The target is a nuclease from Enterobacteriaceae, an enzyme that cleaves nucleic acids.

Target sequence: MKWGVIWALGVSCSVNADVTGKVVKILDGDTIEVLSGEQATRIRLNGIDAPEKDQPYGQRSRQYLTSLIGGKQVVAVGNKKDRYGRLLATINLNNQDVNGIQVYAGMAWAYRYQGRLTVERYGEYEQNAKSAKRGLWSQRDPIEPMKWRKYKGH

Starting sequence of the 70-residue minibinder: QLLTEEELRAIFAKHGLAEMADAFAPSLAKRKKSGKGIDFDNVDFSKYSDLIMKNPEAIVKVMDEIDEKQ

Structure prediction before any mutation:
């Protein structure tokens, strides 16, 4: 019974897990900056891999993401950082998964680590985009960003 | 090739985004006059993000057609 009351008062700890702020920069199709108060946070969109800036559809992927969230207030859900200090997060806007939309629109690949999808439902979104030849899948022979980076000697 | 406001409106309407044409076509026509093409980075589509999310391919086709014609 006290935990029910403490639940109402103590749940504040779990409410502080997300970053809420305005999208102030879109660096590419899977990397943004969000301003929360005076602090800018660089965010890597979890579970997706967008074409590189110099890769076909790289600029379109970035421009599309800008059309969805540029200047908008978003919720970034995630608590892990990568080795570059970027927050790994799912971007929510109006209860919609922006990361998933990037994949569904054919503006990013579903990210795989050691051959496994890191977000299972993005595999279905990717397959839907492929079947419809949407976005980057309208190209004759789209190249994975990882393979593109290897081609460029990165 | 420069796109006029009228041509931009037609592209939006062609892809089912006529509602957005009045909001953006005048501004987009002015931006292309000062550069190599339309820079969508500074365009605020945020008012229409729900419409865009309902039809994720529509705005993709608009952006692609604008880029191809410039």

The site centers on a target helix carrying Arg60, Gln63, Tyr64, Ser67 and Leu68. Nearby, the target offers hydrophobic surface at Leu93, Ile101, Tyr104, Ala105 and Met107, and polar groups at Lys72, Asn94, Gln96 and Arg134.

All structures and binding effects here come from a prediction model, so they are plausible estimates rather than measurements. Each candidate is compared with the parent, the best design up to that point, and its substitution is carried forward only where stated.

## Pro56Leu

Problem: What does Pro56Leu do in the loop before binder helix 4?

Solution: It is predicted to weaken binding greatly. Proline rests against target Tyr104 and Ala105, and its backbone hydrogen-bonds to target Tyr64. With leucine, no reliable bound arrangement emerges. The rigid ring may hold this turn in shape.

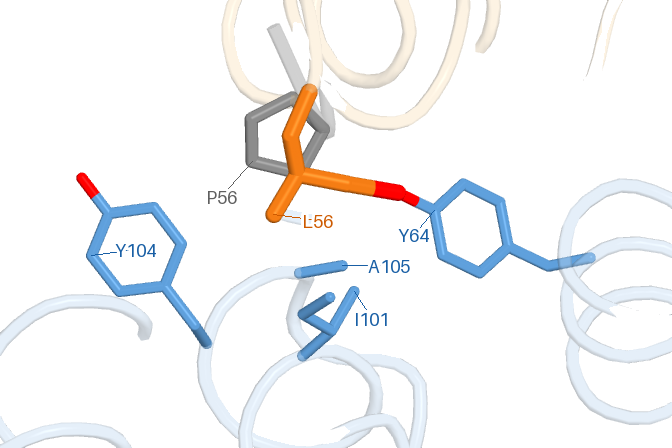
Pro56Leu beside target Tyr64, Tyr104 and Ala105, with the old side chain gray, the new one orange and target residues blue. Here and below, any dashes link polar atoms that lie close in one sampled model; only those that persist from model to model count as bonds in the text.

## Ser49Tyr

Problem: How does Ser49Tyr fare in binder helix 3?

Solution: The calculation strongly disfavors it. Serine only grazes target Leu68, Lys72, Leu93 and Asn94, and the tyrosine candidate cannot be placed with confidence. There is probably too little room for a ring.

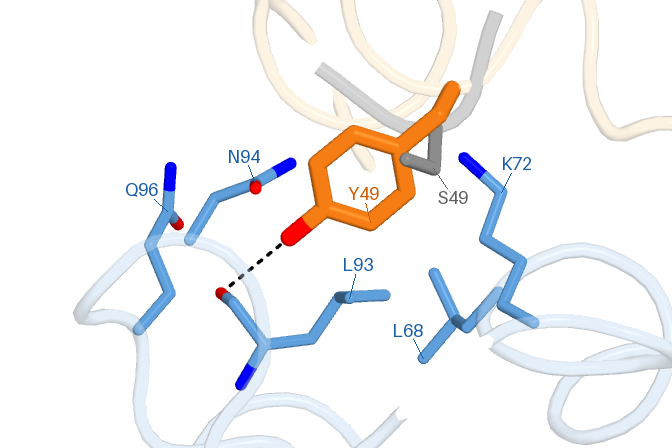
Ser49Tyr among target Leu68, Lys72, Leu93 and Asn94.

## Ala18Pro

Problem: What follows from Ala18Pro in binder helix 2?

Solution: It is predicted to strengthen binding greatly, and this candidate becomes the parent. Neither residue touches the target consistently, so contacts do not explain the gain. Proline restricts the backbone and might steady the binder's fold.

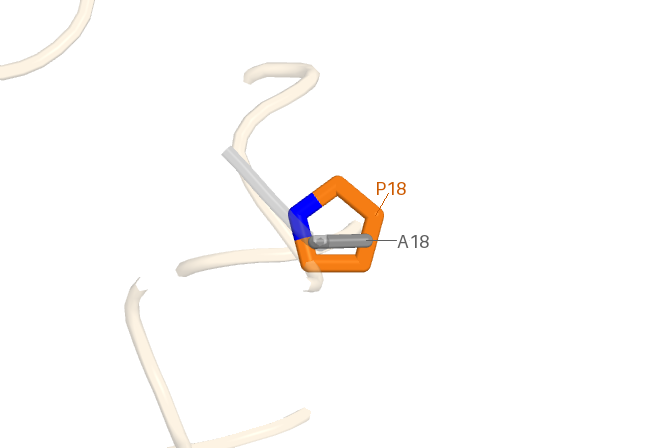
Ala18Pro, with no target residue close enough to draw.

## Pro56Phe

Problem: How does Pro56Phe affect the loop leading into binder helix 4?

Solution: Predicted binding is far weaker. The parent's proline meets target Tyr64 and Tyr104, whereas phenylalanine yields no trustworthy complex. As with leucine, hydrophobic bulk seems unable to replace proline's compact, constrained shape.

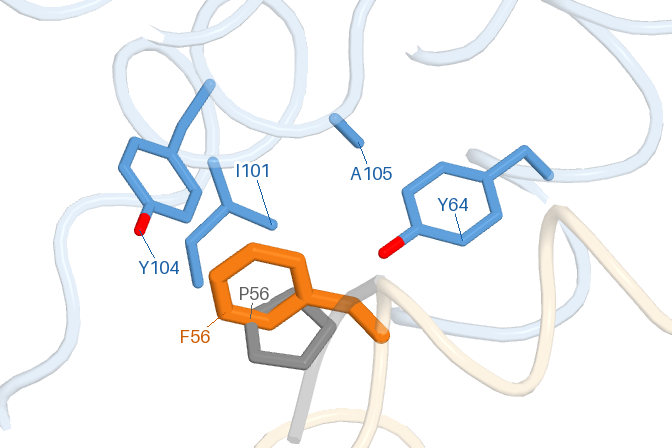
Pro56Phe near target Tyr64, Ile101, Tyr104 and Ala105.

## Asp50Ile

Problem: What happens when Asp50Ile removes a charge from binder helix 3?

Solution: The candidate is heavily disfavored by the calculation. Aspartate hydrogen-bonds to target Asn94, which isoleucine merely brushes. Binder Ser49 also loses its hydrogen bond to the backbone of target Leu68. This spot appears to need a polar partner.

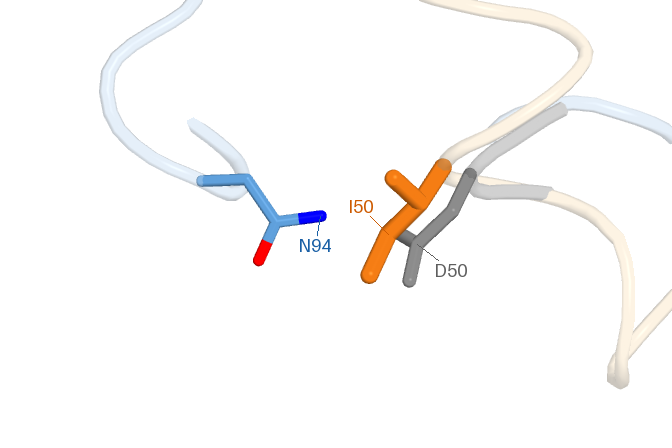
Asp50Ile next to target Asn94.

## Phe40Asp

Problem: What comes of Phe40Asp, an acid in place of a ring in a binder loop?

Solution: Binding is predicted to weaken sharply. Phenylalanine lies against target Arg60 and Gln63, while aspartate hardly reaches the latter. The binder shifts, and its Ile52 leaves target Ser67. Nonpolar contact seems more useful here than a charge opposite to the arginine's.

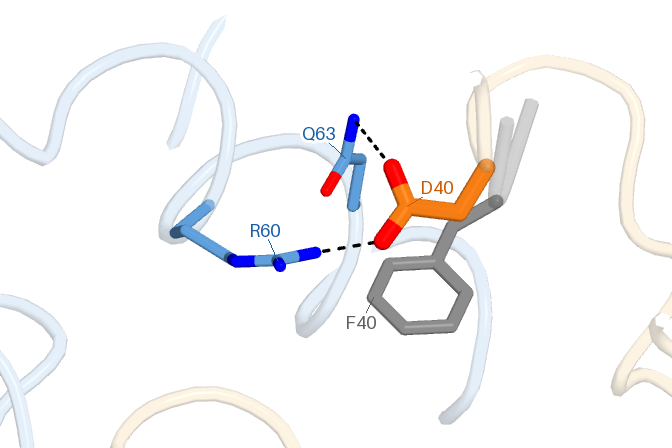
Phe40Asp with target Arg60 and Gln63.

## Asp64His

Problem: What is the effect of Asp64His in binder helix 4?

Solution: Predicted binding is about the same. Histidine keeps aspartate's hydrogen bond to target Tyr57 and adds packing and a hydrogen bond at the backbone of target Gly135. Binder Met63 also gains contact with target Tyr64, yet these additions bring no clear advantage.

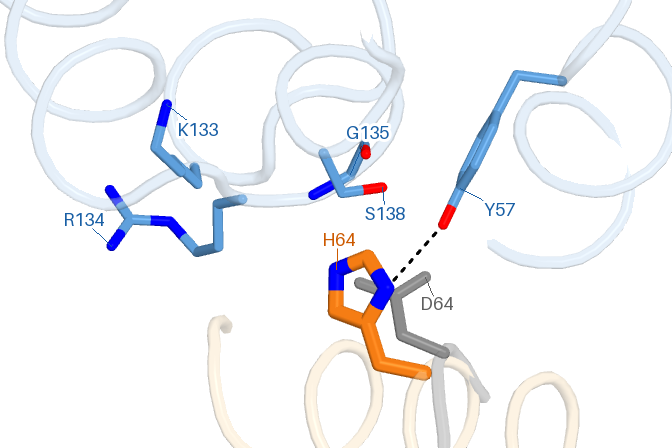
Asp64His near target Tyr57, Arg134 and Gly135.

## Ile52Tyr

Problem: How does the design respond to Ile52Tyr in binder helix 3?

Solution: The calculation disfavors it by a wide margin. Isoleucine nestles against target Ser67 and Leu68, but with tyrosine the binder's placement becomes uncertain. The longer ring probably crowds the target helix.

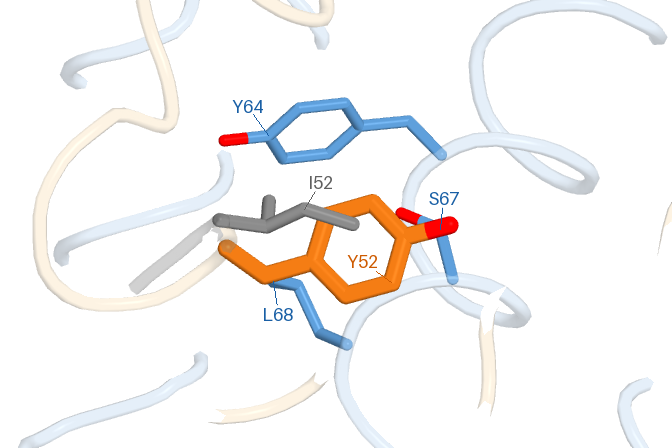
Ile52Tyr laid onto the parent's pose, beside target Tyr64, Ser67 and Leu68.

## Ser46Thr

Problem: What does the added methyl group of Ser46Thr do in a binder loop?

Solution: It leaves predicted binding essentially unchanged. Threonine adds contact with target Gly70 and retains the hydrogen bond to target Lys72. That bond uses the binder's backbone, which may explain why either side chain serves.

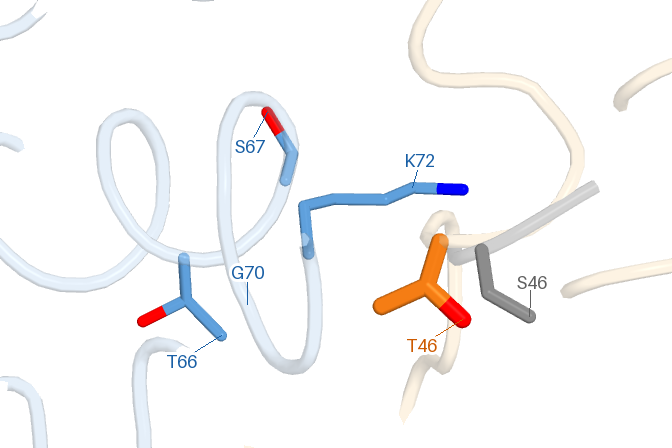
Ser46Thr alongside target Gly70 and Lys72.

## Glu57Tyr

Problem: How does Glu57Tyr play out at the start of binder helix 4?

Solution: It is predicted to weaken binding substantially. Both residues lean on target Arg134, but binder Ile52, Pro56 and Val60 lose contact with target Leu68, Tyr104 and Arg134, respectively. Accommodating the ring may loosen the surrounding interface.

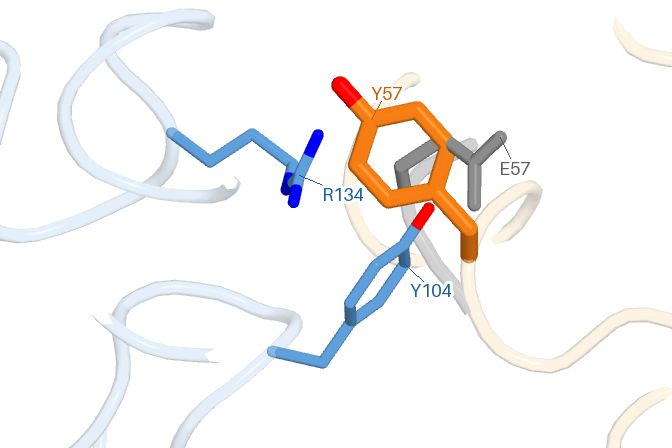
Glu57Tyr by target Tyr104 and Arg134.

## Met63Tyr

Problem: What results from Met63Tyr, farther along binder helix 4?

Solution: The calculation favors it, and it is carried forward. Tyrosine keeps methionine's contact with target Arg60, reaches target Met107 and hydrogen-bonds to target Gln63. A ring with a polar tip seems to suit this mixed surface. Elsewhere, binder Ile52 trades target Ser67 for Tyr64, and binder Asp41 loses its salt bridge to target Arg62.

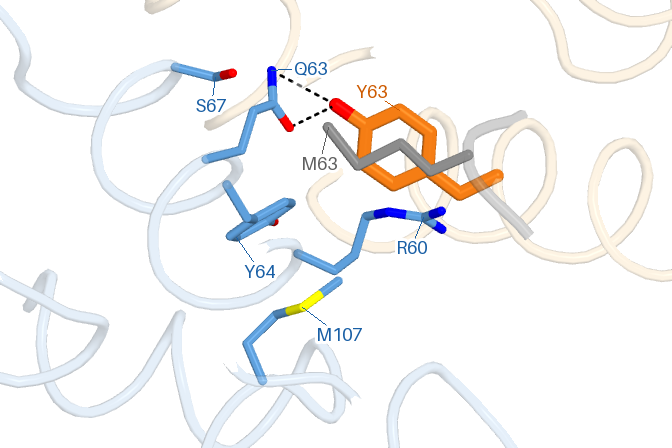
Met63Tyr among target Arg60, Gln63, Tyr64 and Met107.

## Phe45Tyr

Problem: What happens when Phe45Tyr adds a hydroxyl in a binder loop?

Solution: Binding is predicted to weaken. The ring still meets target Ser67 and now also Thr66. Although other contacts form too, binder Ser49, Ile52 and Pro56 lose packing against target Leu68, Tyr64 and Ile101, respectively. Those hydrophobic partners may matter more than the new ones.

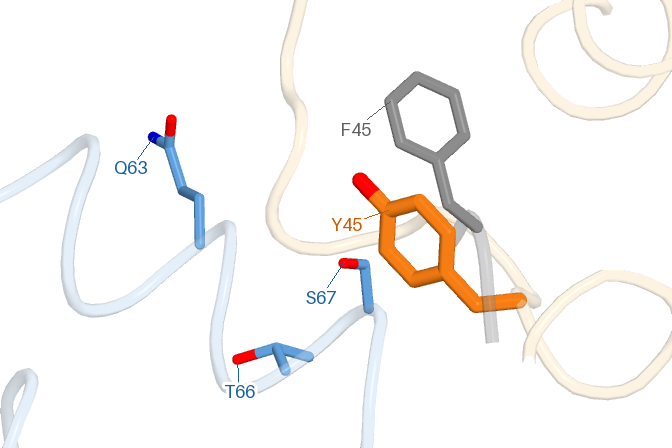
Phe45Tyr beside target Gln63, Thr66 and Ser67.

## Phe40Leu

Problem: How does the binder loop substitution Phe40Leu compare with the parent?

Solution: It is predicted to strengthen binding, making this candidate the new parent. Phenylalanine by now only skims target Arg60 and Gln63, whereas leucine settles against the arginine. Binder Tyr63 also gains packing against target Gln63. Leucine, unlike aspartate, stays nonpolar, and it may fit the arginine's hydrocarbon stem better than a ring does.

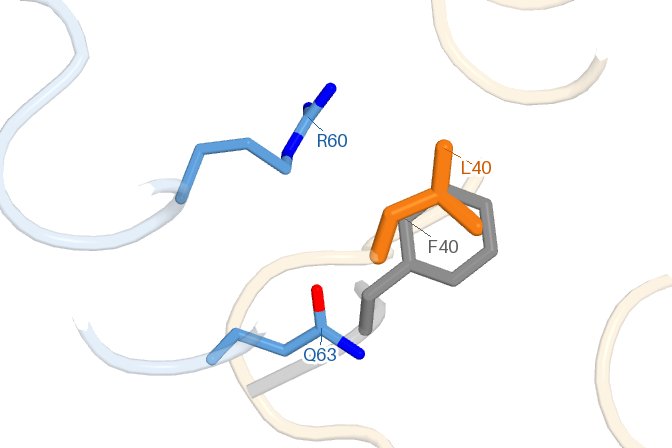
Phe40Leu next to target Arg60 and Gln63.

## Met53Leu

Problem: What does Met53Leu change in binder helix 3?

Solution: The substitution is disfavored by the calculation. Leucine preserves methionine's packing against target Leu93 and Gln96 and its backbone hydrogen bond to the latter, and it adds target Leu68. The contacts offer no clear reason for the decline.

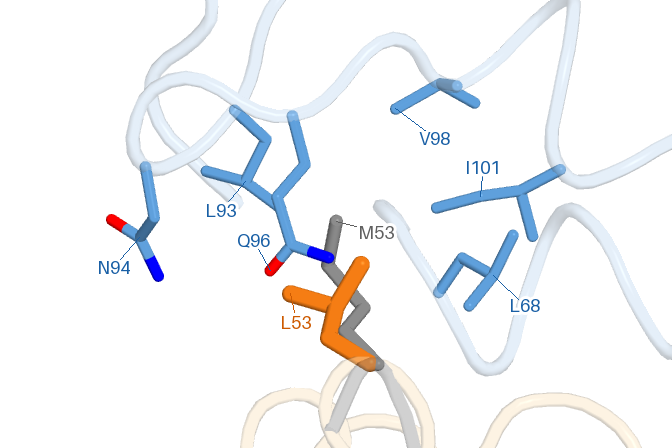
Met53Leu among target Leu68, Leu93 and Gln96.

## Glu68Ala

Problem: What is the result of Glu68Ala near the binder's C-terminus?

Solution: The calculation is largely indifferent. Neither residue has a lasting target contact. Some contacts lapse elsewhere, including the hydrogen bond between binder Asp64 and target Tyr57, without evident cost.

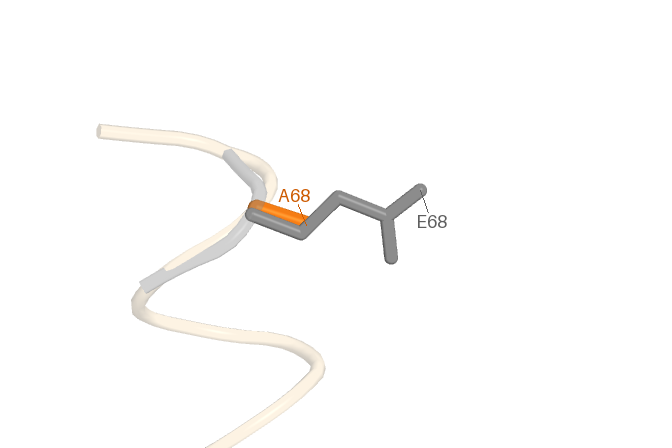
Glu68Ala, with no target residue in drawing range.

## Ala25Val

Problem: How does Ala25Val fare in binder helix 2?

Solution: Predicted binding drops steeply. Neither residue engages the target steadily, and the loss of packing between binder Tyr63 and target Gln63 is a thin explanation. Valine, bulkier and less suited to helices, might disturb the fold.

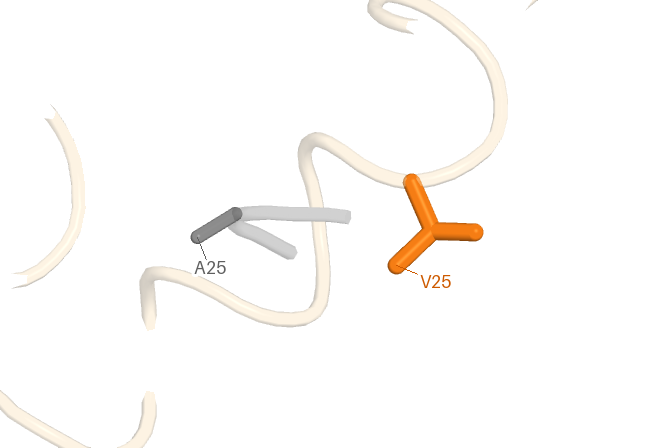
Ala25Val, with the old binder laid onto the new pose and no target residue near enough to show.

## Met53Phe

Problem: What follows when Met53Phe puts a ring into binder helix 3?

Solution: It is predicted to weaken binding greatly. Phenylalanine reaches beyond target Leu93 and Gln96 to Leu68, Val98 and Ile101. However, the backbone hydrogen bond to target Gln96 disappears, as does binder Ser49's packing against target Leu68. Together with the leucine result, this suggests that methionine's flexible, unbranched chain fits best.

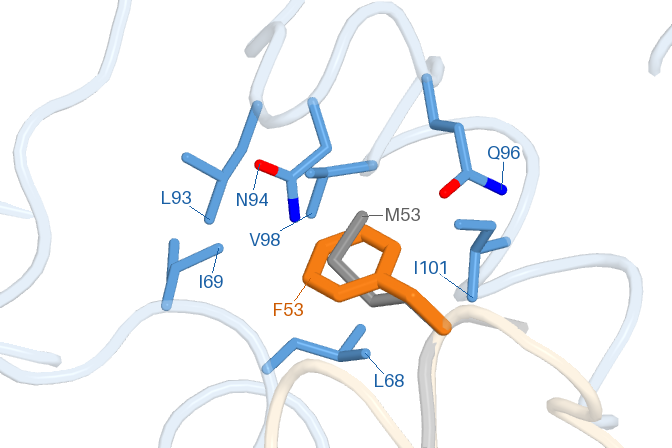
Met53Phe surrounded by target Leu68, Leu93, Gln96, Val98 and Ile101.

## Phe45Thr

Problem: What comes of shrinking a binder loop residue with Phe45Thr?

Solution: The calculation strongly disfavors it. Phenylalanine lightly touches target Gln63 and Ser67, and threonine only the latter. Binder Val43 loses its backbone hydrogen bond to target Gln63, and binder Asp41 switches its salt bridge from target Arg60 to Arg62. Since tyrosine is also disfavored, the plain ring may be what organizes this loop.

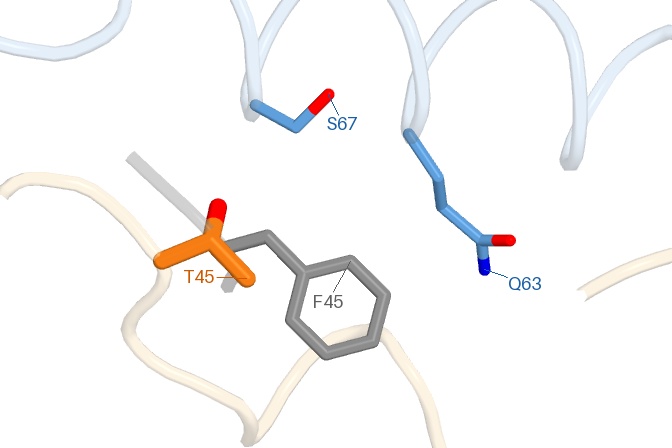
Phe45Thr near target Gln63 and Ser67.

## Tyr63His

Problem: What does the smaller ring of Tyr63His do in binder helix 4?

Solution: Much weaker binding is predicted. Histidine retains contact with target Arg60 but gives up tyrosine's packing against target Gln63 and Met107, along with the hydrogen bond to that glutamine. Binder Leu40 also leaves target Arg60. Histidine is probably too short to span this patch.

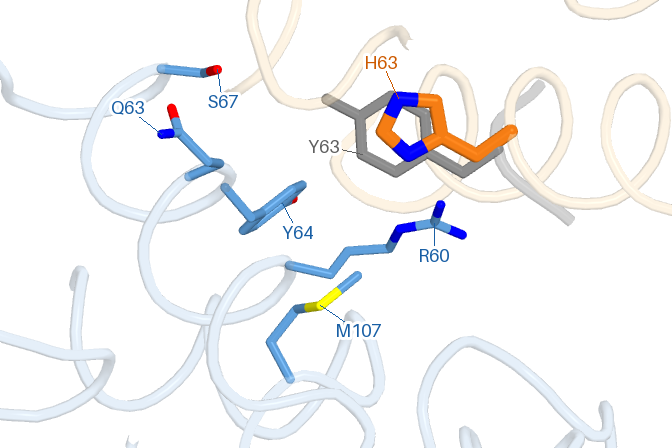
Tyr63His with target Arg60, Gln63 and Met107.

## The resulting design

The best design overall carries Ala18Pro/Phe40Leu/Met63Tyr and is predicted to bind far more strongly than the starting one.

Final sequence: QLLTEEELRAIFAKHGLPEMADAFAPSLAKRKKSGKGIDLDNVDFSKYSDLIMKNPEAIVKVYDEIDEKQ

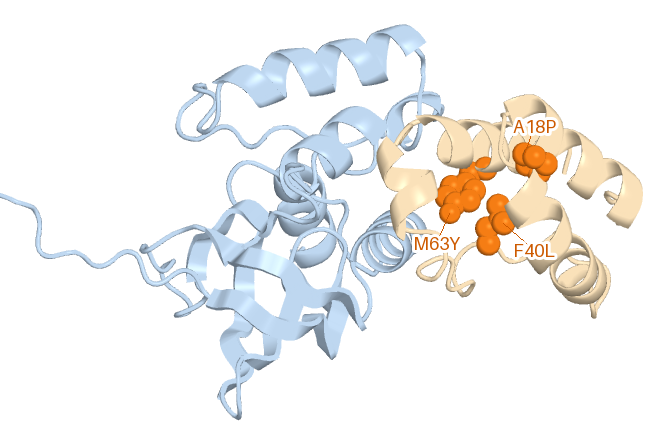
The final complex, with the target pale blue, the binder pale orange and side chains that differ from the start as orange spheres.

## What the target wants

At the center, the predictions favor closely fitted hydrophobic residues: binder Ile52 against target Tyr64 and Leu68, flexible binder Met53 against target Leu93 and Gln96, and binder Pro56 at the turn, its backbone bonded to target Tyr64. Binder Ile59 and Val60 also cover that tyrosine, though neither is varied here.

Around target Arg60 and Gln63, the calculation prefers leucine at binder position 40, tyrosine at 63 and phenylalanine at 45. Toward target Asn94, it prefers a small serine at binder position 49 and a hydrogen-bonding aspartate at 50. Away from the interface, it favors binder Pro18 and Ala25, while Ser46Thr, Asp64His and Glu68Ala make little difference.

The predictions argue against aromatic replacements at binder positions 49, 52, 53, 56 and 57, leucine at 53 or 56, aspartate at 40, tyrosine or threonine at 45, isoleucine at 50, valine at 25 and histidine at 63. Touching more of the target is not enough: predicted binding seems to depend on how well a side chain fits and what it lets its neighbors do.